# Redesigning an antibody against methyltransferase type 11

The target is methyltransferase type 11 from Cytophagales.

Target sequence: MVEVFKTNISRNHQAERMVILLRKAFPVYQVNFDLEDCDKILRVKTRNIAVDPDNIIQIFTDYGFKCEVLADTVHEV

Starting antibody Fv, numbered sequentially along each chain: VH: QVQLVQSGAEVKKPGASVKVSCKASGYTFDEYIIHWVRQAPGQGLEWMGWINPYLDQTNFAQIFQGRVTLTRDTSISTAYMDLNRLKSDDTAVYYCARGMGLTIPLHPHVMDVWGAGTTVTVSS VL: DIQMTQSPSSLSASVGDRVTITCQASQDISKRLNWYQQQPGKAPKLLIYDASTLHTGVPSRFSGSGSGTDFTFTISSLQPEDIGTYYCQQRRNGITFGGGTKLEIK

Folding the sequences together gives this model.
Amino acid sequence: MVEVFKTNISRNHQAERMVILLRKAFPVYQVNFDLEDCDKILRVKTRNIAVDPDNIIQIFTDYGFKCEVLADTVHEV
Amino acid sequence: QVQLVQSGAEVKKPGASVKVSCKASGYTFDEYIIHWVRQAPGQGLEWMGWINPYLDQTNFAQIFQGRVTLTRDTSISTAYMDLNRLKSDDTAVYYCARGMGLTIPLHPHVMDVWGAGTTVTVSS
Amino acid sequence: DIQMTQSPSSLSASVGDRVTITCQASQDISKRLNWYQQQPGKAPKLLIYDASTLHTGVPSRFSGSGSGTDFTFTISSLQPEDIGTYYCQQRRNGITFGGGTKLEIK
């Protein structure tokens, strides 16, 4: 399962802290940022569990950042 | 012992500013969000804003946007709330409170430890 | 903005009574609701978070329930030290306190 999010994370140390928080909250999620992308992408992967995007978004907003599910319809085009 | 110790009472004139301090002890200061909440005499609790000391991020209630500044000094584990352009209806007790930190699930907006409050009186 | 409406605004009860306080959110907040107690002259104290989870050290006579928009806080057997004002607080989007419920002992 893979979910992709647009964020407003702009700095590496912010991304590093958010990775720590996300791994602590969801130890079975694999998470990484692509800050070179204009959307400041967060990718969340799981083996066998559906990703709950609302809980991920809530962590970002709780810590002062924006996060939204990136629509997959045009991502690869 | 987790504690938040606030600065003493203040008396101010309208138009002045006030800076309230909140010194934390007994825990790792920059791992927890600090909230500021006020209570006017005989009234309920009113959330003002929070600061994340590590990320140096802040968030404010709309009605305080532009009048409140939240800062911290991590070297002395202290958070500060500055409120400017004081009016008589800013007379209140001002509390700092710690958000629950790294418990699972994360609860930065559950206020588990409170300071004793700082009375600010604004009178002409 | 999510508004929180507490009921009643005040109540008076006897020691040993079952006390119930309600809190209604203007929109769905899931279980992102906390309850605080403020005794006269003191700072607020956390009792319950996530609608029903009792904070460490809080007596078991306190409980909470609900999800979505309608939440209930209960004291199963009122004690003299339970006097004070009780506040709900949402944390789904921004932070908003209810108006409070003042609890007095008859």

All structures and binding effects here are model predictions, so experiments might tell a different story.

## Step 1: heavy Leu55Phe + heavy Leu102Ile

The starting antibody cannot be placed reliably on the target, so its contacts are unknown. What happens with an aromatic ring at heavy 55 in CDR-H2 and a differently branched side chain at heavy 102 in CDR-H3?

Result: Computed binding stays about level, and neither substitution is kept. Heavy Phe55 rests against target Gln14, Arg17 and Phe65, and heavy Ile102 against target Lys24, with no net benefit.

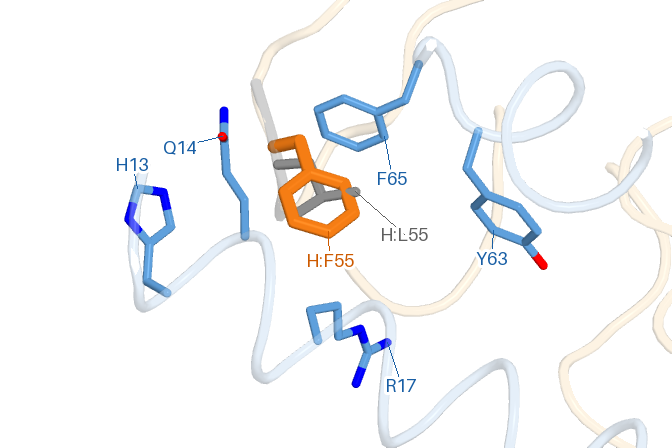
Heavy Leu55Phe near target Gln14, Arg17 and Phe65, with the old side chain gray, the new one orange and target residues blue. Dashes in these pictures mark polar contacts in a single prediction; the discussion ignores those that don't recur across predictions.

## Step 2: heavy Tyr32His + light Arg92Lys

Again there are no dependable contacts to start from. How do a smaller ring in CDR-H1 and a slimmer positive side chain in CDR-L3 fare?

Result: Computed binding goes up sharply, making this the best design so far. The backbone of light Lys92 hydrogen-bonds to target Gln58, while heavy His32 has no lasting contact. That hardly explains so large a gain, and neither substitution can be credited alone.

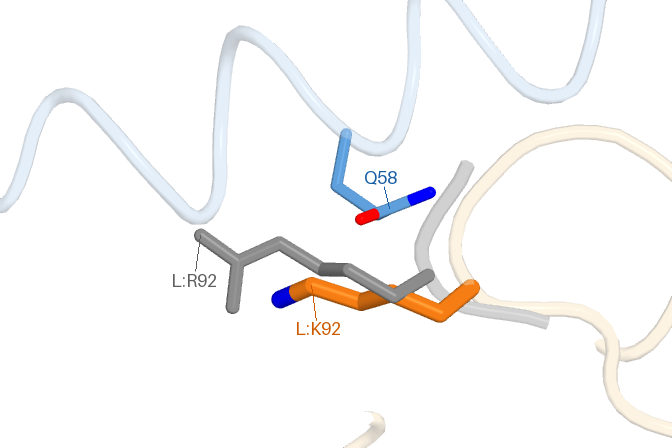
Light Arg92Lys beside target Gln58.

## Step 3: heavy Gln57Phe + heavy His109Lys

Heavy Gln57 in CDR-H2 hydrogen-bonds to the backbone of target Gly64 and touches target Phe65. Heavy His109 in CDR-H3 lies against target Asp62 and hydrogen-bonds to its backbone. What do phenylalanine and lysine do here?

Result: Computed binding goes down steeply, with no reliable pose, and the pair is discarded. Phenylalanine cannot make glutamine's hydrogen bond, and lysine may not reproduce histidine's geometry.

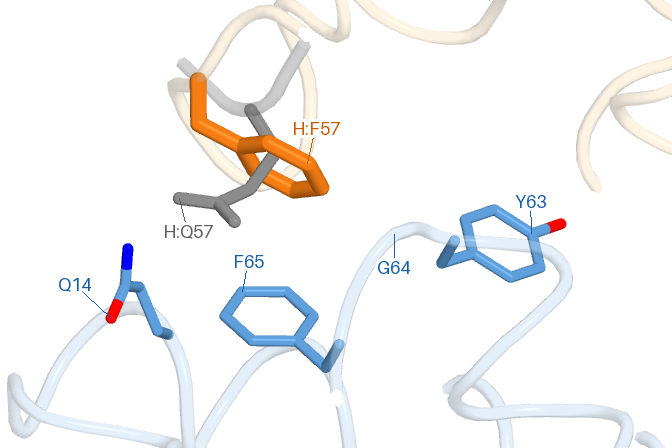
Heavy Gln57Phe near target Tyr63, Gly64 and Phe65.

## Step 4: heavy His109Phe + light Arg32Asn

Light Arg32 in CDR-L1 touches target Gln58 and forms a salt bridge with target Asp62, the partner of heavy His109. What if histidine becomes a nonpolar ring and arginine a short amide?

Result: The pair is rejected, as computed binding goes far down and the antibody's placement becomes uncertain. Both polar links to target Asp62 are removed, and either loss could be responsible.

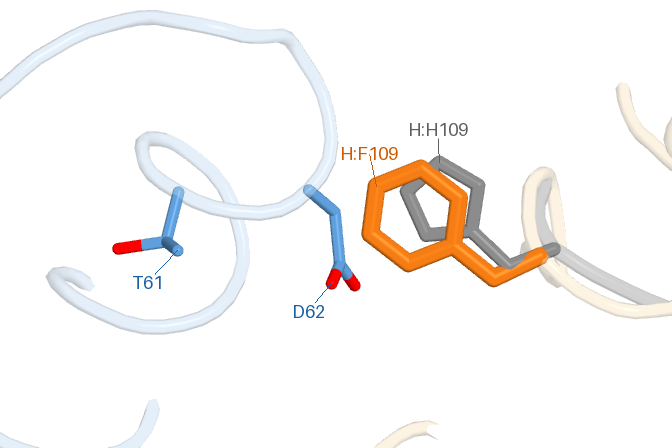
Heavy His109Phe laid onto the earlier pose, near target Thr61 and Asp62.

## Step 5: heavy Leu55Phe + heavy Leu106Phe

Heavy Leu55 sits among target Gln14, Arg17, Tyr63 and Phe65, while heavy Leu106 in CDR-H3 meets target Leu21. How does the interface respond to two larger hydrophobic residues?

Result: Computed binding goes down a long way, so both leucines stay. No trustworthy pose remains to show why, though two rings together may crowd this version of the interface.

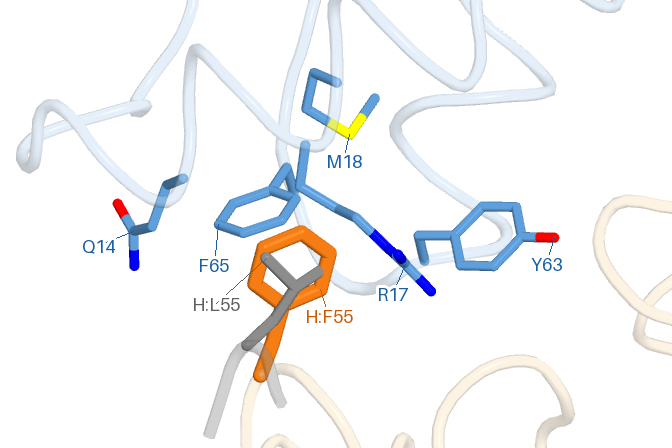
Heavy Leu55Phe among target Gln14, Arg17, Met18, Tyr63 and Phe65.

## Step 6: heavy Ile33Leu + heavy His109Tyr

Heavy Ile33 in CDR-H1 only grazes target Asp62, whose backbone heavy His109 holds. What comes of an isomer at the first position and a longer polar ring at the second?

Result: Computed binding goes down heavily, the pose is unresolved, and the pair is dropped. Three different replacements of heavy His109 now accompany large losses. This suggests its fit matters, although none is tested alone.

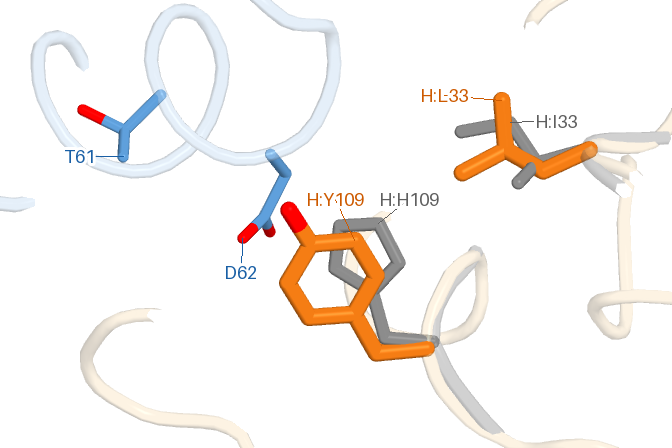
Heavy Ile33Leu + heavy His109Tyr laid onto the earlier pose, near target Thr61 and Asp62.

## Step 7: heavy Leu55Val + heavy Leu102Glu

Heavy Leu55 reaches target Gln14, Arg17, Tyr63 and Phe65, and heavy Leu102 leans on target Arg17 and Leu21. What follows from shortening one and making the other acidic?

Result: Computed binding goes down markedly, and neither is retained. Heavy Glu102 forms a salt bridge with target Lys24, but heavy Val55 keeps only target Gln14 and Arg17. Lost hydrophobic packing probably outweighs the new charge pair.

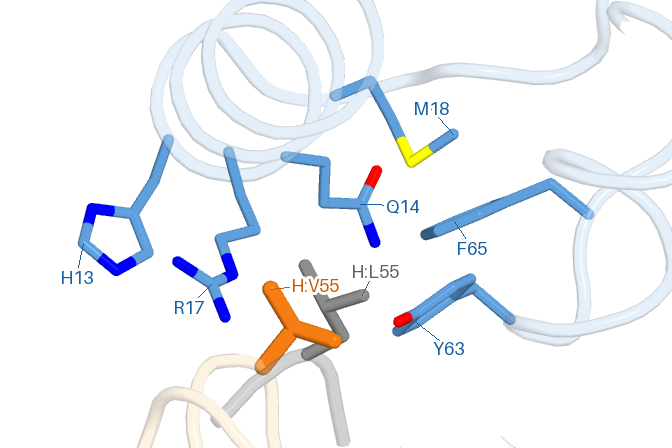
Heavy Leu55Val with target Gln14, Arg17, Tyr63 and Phe65.

## Step 8: heavy Asn52Ser

Heavy Asn52 in CDR-H2 just brushes target Tyr63. What does a smaller polar side chain do?

Result: Computed binding goes up greatly, and serine joins the best design so far. Heavy Ser52 also just brushes target Tyr63, but its neighbors gain contacts. Heavy Tyr54 trades target His13 for Leu21 and hydrogen-bonds through its own backbone to target Arg17, while heavy Leu55 reaches target Met18. The smaller residue plausibly lets the loop settle against the target helix.

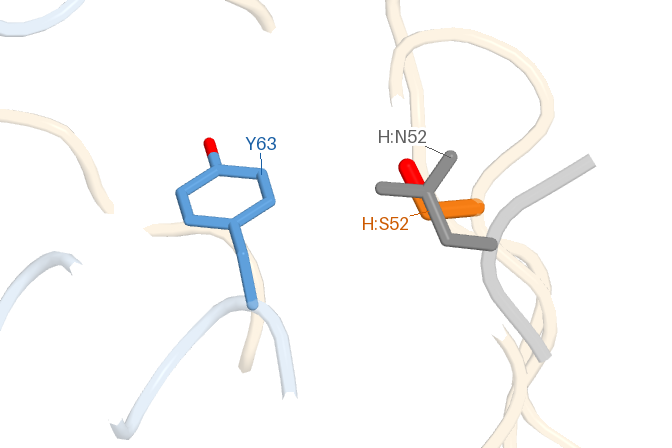
Heavy Asn52Ser beside target Tyr63.

## Step 9: heavy Leu55Phe + heavy Ile104Phe

Heavy Leu55 now nestles among target Gln14, Arg17, Met18, Leu21, Tyr63 and Phe65. Heavy Ile104 in CDR-H3 covers target Lys24 and Ala25. What if both become aromatic?

Result: Computed binding is essentially unchanged, and the pair is not adopted. Heavy Phe55 keeps most of leucine's contacts. Heavy Phe104 picks up target Leu21 as heavy Tyr54 and Leu102 lose it, so gains and losses may cancel.

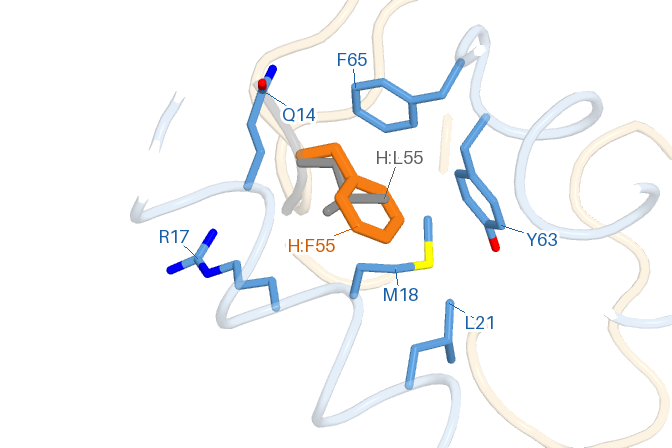
Heavy Leu55Phe among target Arg17, Met18, Leu21, Tyr63 and Phe65.

## Step 10: heavy Leu106Phe + light Arg91Asp

Heavy Leu106 contacts target Leu21 and Ile59, while light Arg91 in CDR-L3 skims target Gln58 and Asp62. How does a ring paired with a charge reversal fare?

Result: Computed binding goes up, and both substitutions enter the best design so far. Heavy Phe106 keeps leucine's partners and adds target Lys24. Light Asp91 scarcely meets target Asp62, but light Lys92 gains another hydrogen bond to target Gln58. Either change could supply the benefit. The contrast with step 5 suggests that the effect of heavy Phe106 depends on what accompanies it.

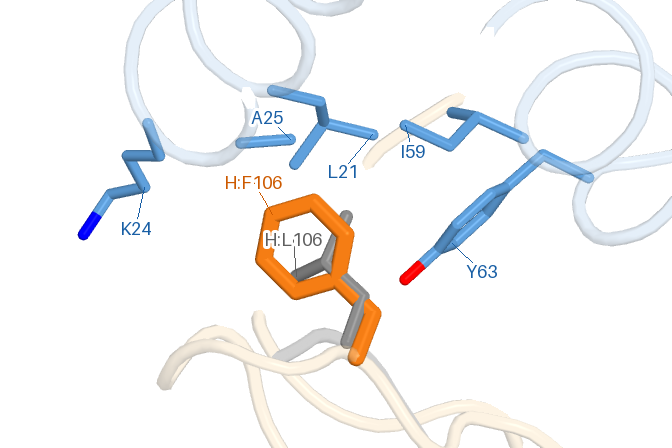
Heavy Leu106Phe near target Leu21, Lys24 and Ile59.

## Step 11: heavy Ile33Asn + heavy Tyr54Glu

Heavy Ile33 now rests on target Tyr63, and heavy Tyr54 lies across target Arg17 and Leu21. What do an amide and an acid bring?

Result: Computed binding goes down, so the pair is set aside. Heavy Glu54 makes a salt bridge with target Arg17 but loses tyrosine's packing, and heavy Asn33 hardly reaches target Tyr63. As in step 7, a charge pair seems a poor exchange for nonpolar contact.

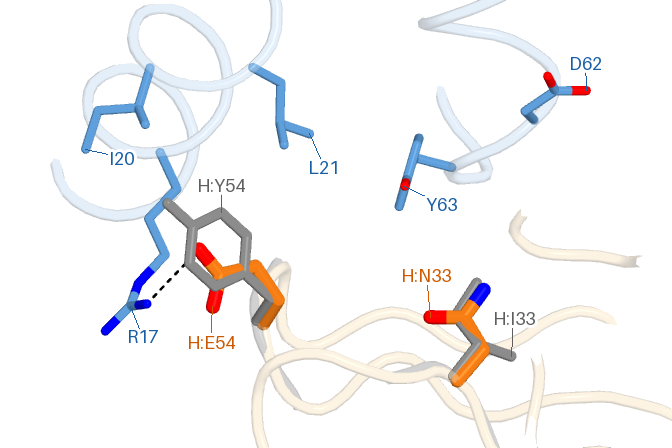
Heavy Ile33Asn + heavy Tyr54Glu with target Arg17, Leu21 and Tyr63.

## Step 12: light Arg32Asn

Light Arg32 still lies along target Gln58 and pairs with target Asp62. What does asparagine do as the only substitution?

Result: Computed binding goes down drastically and no dependable pose emerges, so arginine stays. This isolates light 32 as important, most likely because a short, neutral side chain cannot supply the salt bridge.

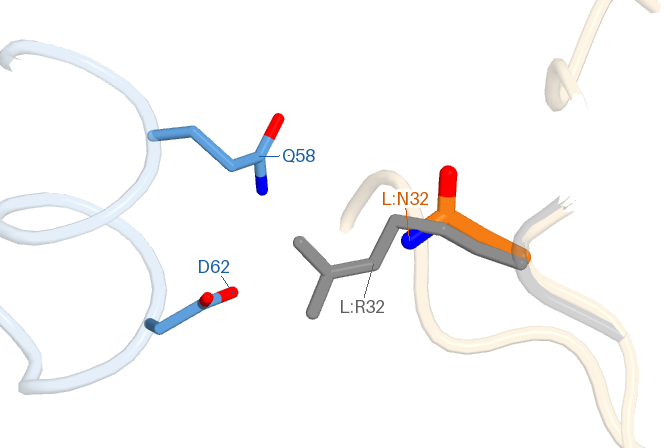
Light Arg32Asn laid onto the earlier pose, near target Gln58 and Asp62.

## Step 13: heavy Pro108Lys

Heavy Pro108 in CDR-H3 presses against target Asp62 and Tyr63. What happens with a flexible, positive side chain near that acid?

Result: Proline is kept, because computed binding goes down sharply. Heavy Lys108 finds no stable partner. Heavy Ile33 loses target Tyr63 and heavy Leu55 loses target Met18, although heavy Tyr54 and Pro105 gain contacts. Proline probably provides both packing and loop shape.

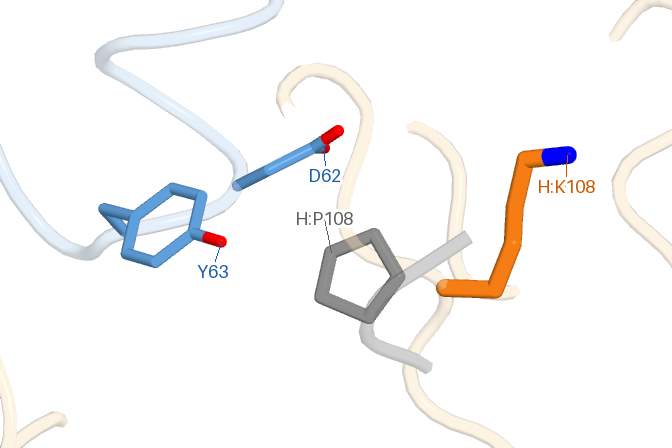
Heavy Pro108Lys near target Asp62 and Tyr63.

## Step 14: heavy Tyr54Gln

Heavy Tyr54 covers target Arg17 and Leu21, its backbone hydrogen-bonded to that arginine. How does a neutral amide compare with the ring?

Result: With glutamine, computed binding goes down, and tyrosine remains. Heavy Gln54 touches the same residues but lacks the backbone hydrogen bond, and heavy Phe106 loses target Ile59. The ring may help seat the surrounding loops, which also fits step 11.

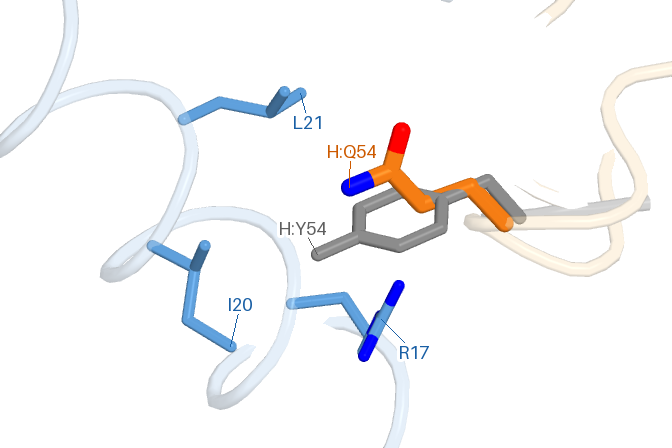
Heavy Tyr54Gln beside target Arg17, Ile20 and Leu21.

## Step 15: heavy Leu55Ile + light Arg32Ile

Heavy Leu55 occupies the patch around target Met18, Tyr63 and Phe65, and light Arg32 engages target Gln58 and Asp62. What does isoleucine do at both sites?

Result: Computed binding goes far down, and the pair is rejected. The antibody shifts, and neither isoleucine holds a lasting contact. Given step 12, losing arginine may be enough, so the effect of heavy Ile55 is uncertain.

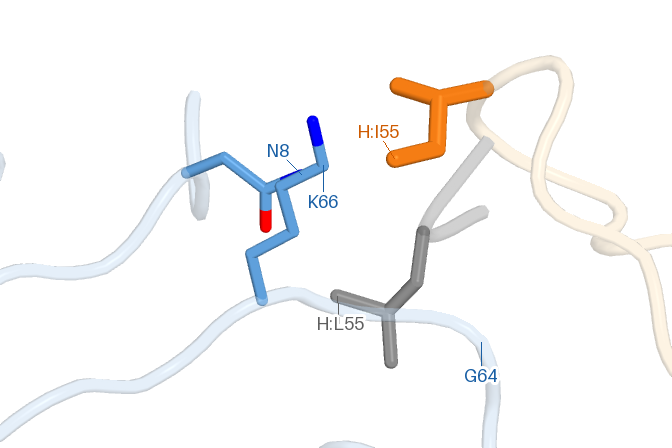
Heavy Leu55Ile near target Asn8, Gly64 and Lys66, with the old binder laid onto the new pose.

## The final design

The overall best is the design from step 10, carrying heavy Tyr32His + heavy Asn52Ser + heavy Leu106Phe + light Arg91Asp + light Arg92Lys. Its computed binding is far above that of the start, and its interface is predicted with confidence.

Final sequence: VH: QVQLVQSGAEVKKPGASVKVSCKASGYTFDEHIIHWVRQAPGQGLEWMGWISPYLDQTNFAQIFQGRVTLTRDTSISTAYMDLNRLKSDDTAVYYCARGMGLTIPFHPHVMDVWGAGTTVTVSS VL: DIQMTQSPSSLSASVGDRVTITCQASQDISKRLNWYQQQPGKAPKLLIYDASTLHTGVPSRFSGSGSGTDFTFTISSLQPEDIGTYYCQQDKNGITFGGGTKLEIK

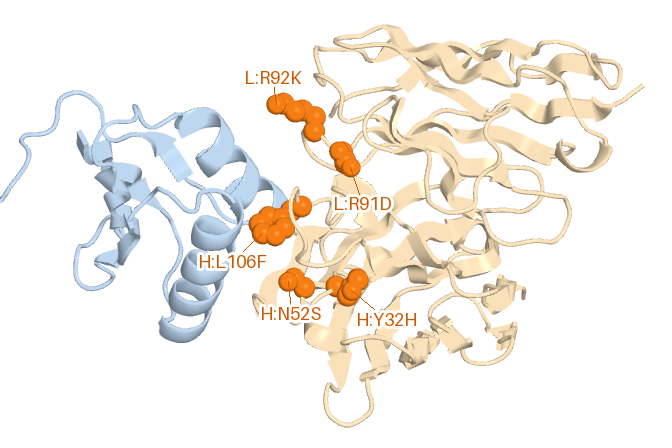
The final complex, with the target pale blue, the binder pale orange and side chains that differ from the start as orange spheres.

## What this target wants from a binder

The predictions favor hydrophobic cover over target Met18, Leu21, Ile59, Tyr63 and Phe65. Leucine at heavy 55 spans most of that patch, supported by tyrosine at heavy 54 and nonpolar residues at heavy 33, 50, 102, 104 and 106. A small serine at heavy 52 appears to help its neighbors fit.

Around target Asp62, they favor arginine at light 32 for the salt bridge, proline at heavy 108 and, less certainly, histidine at heavy 109. Other modelled polar links join heavy Asp56 to target Arg11, heavy Gln57 to target Gly64, and light Lys92 to target Gln58.

The predictions argue against removing the partners of target Asp62 or trading packing at heavy 54 and 102 for salt bridges. No variant with a larger, smaller or differently branched residue at heavy 55 improves computed binding, though each carries a second substitution.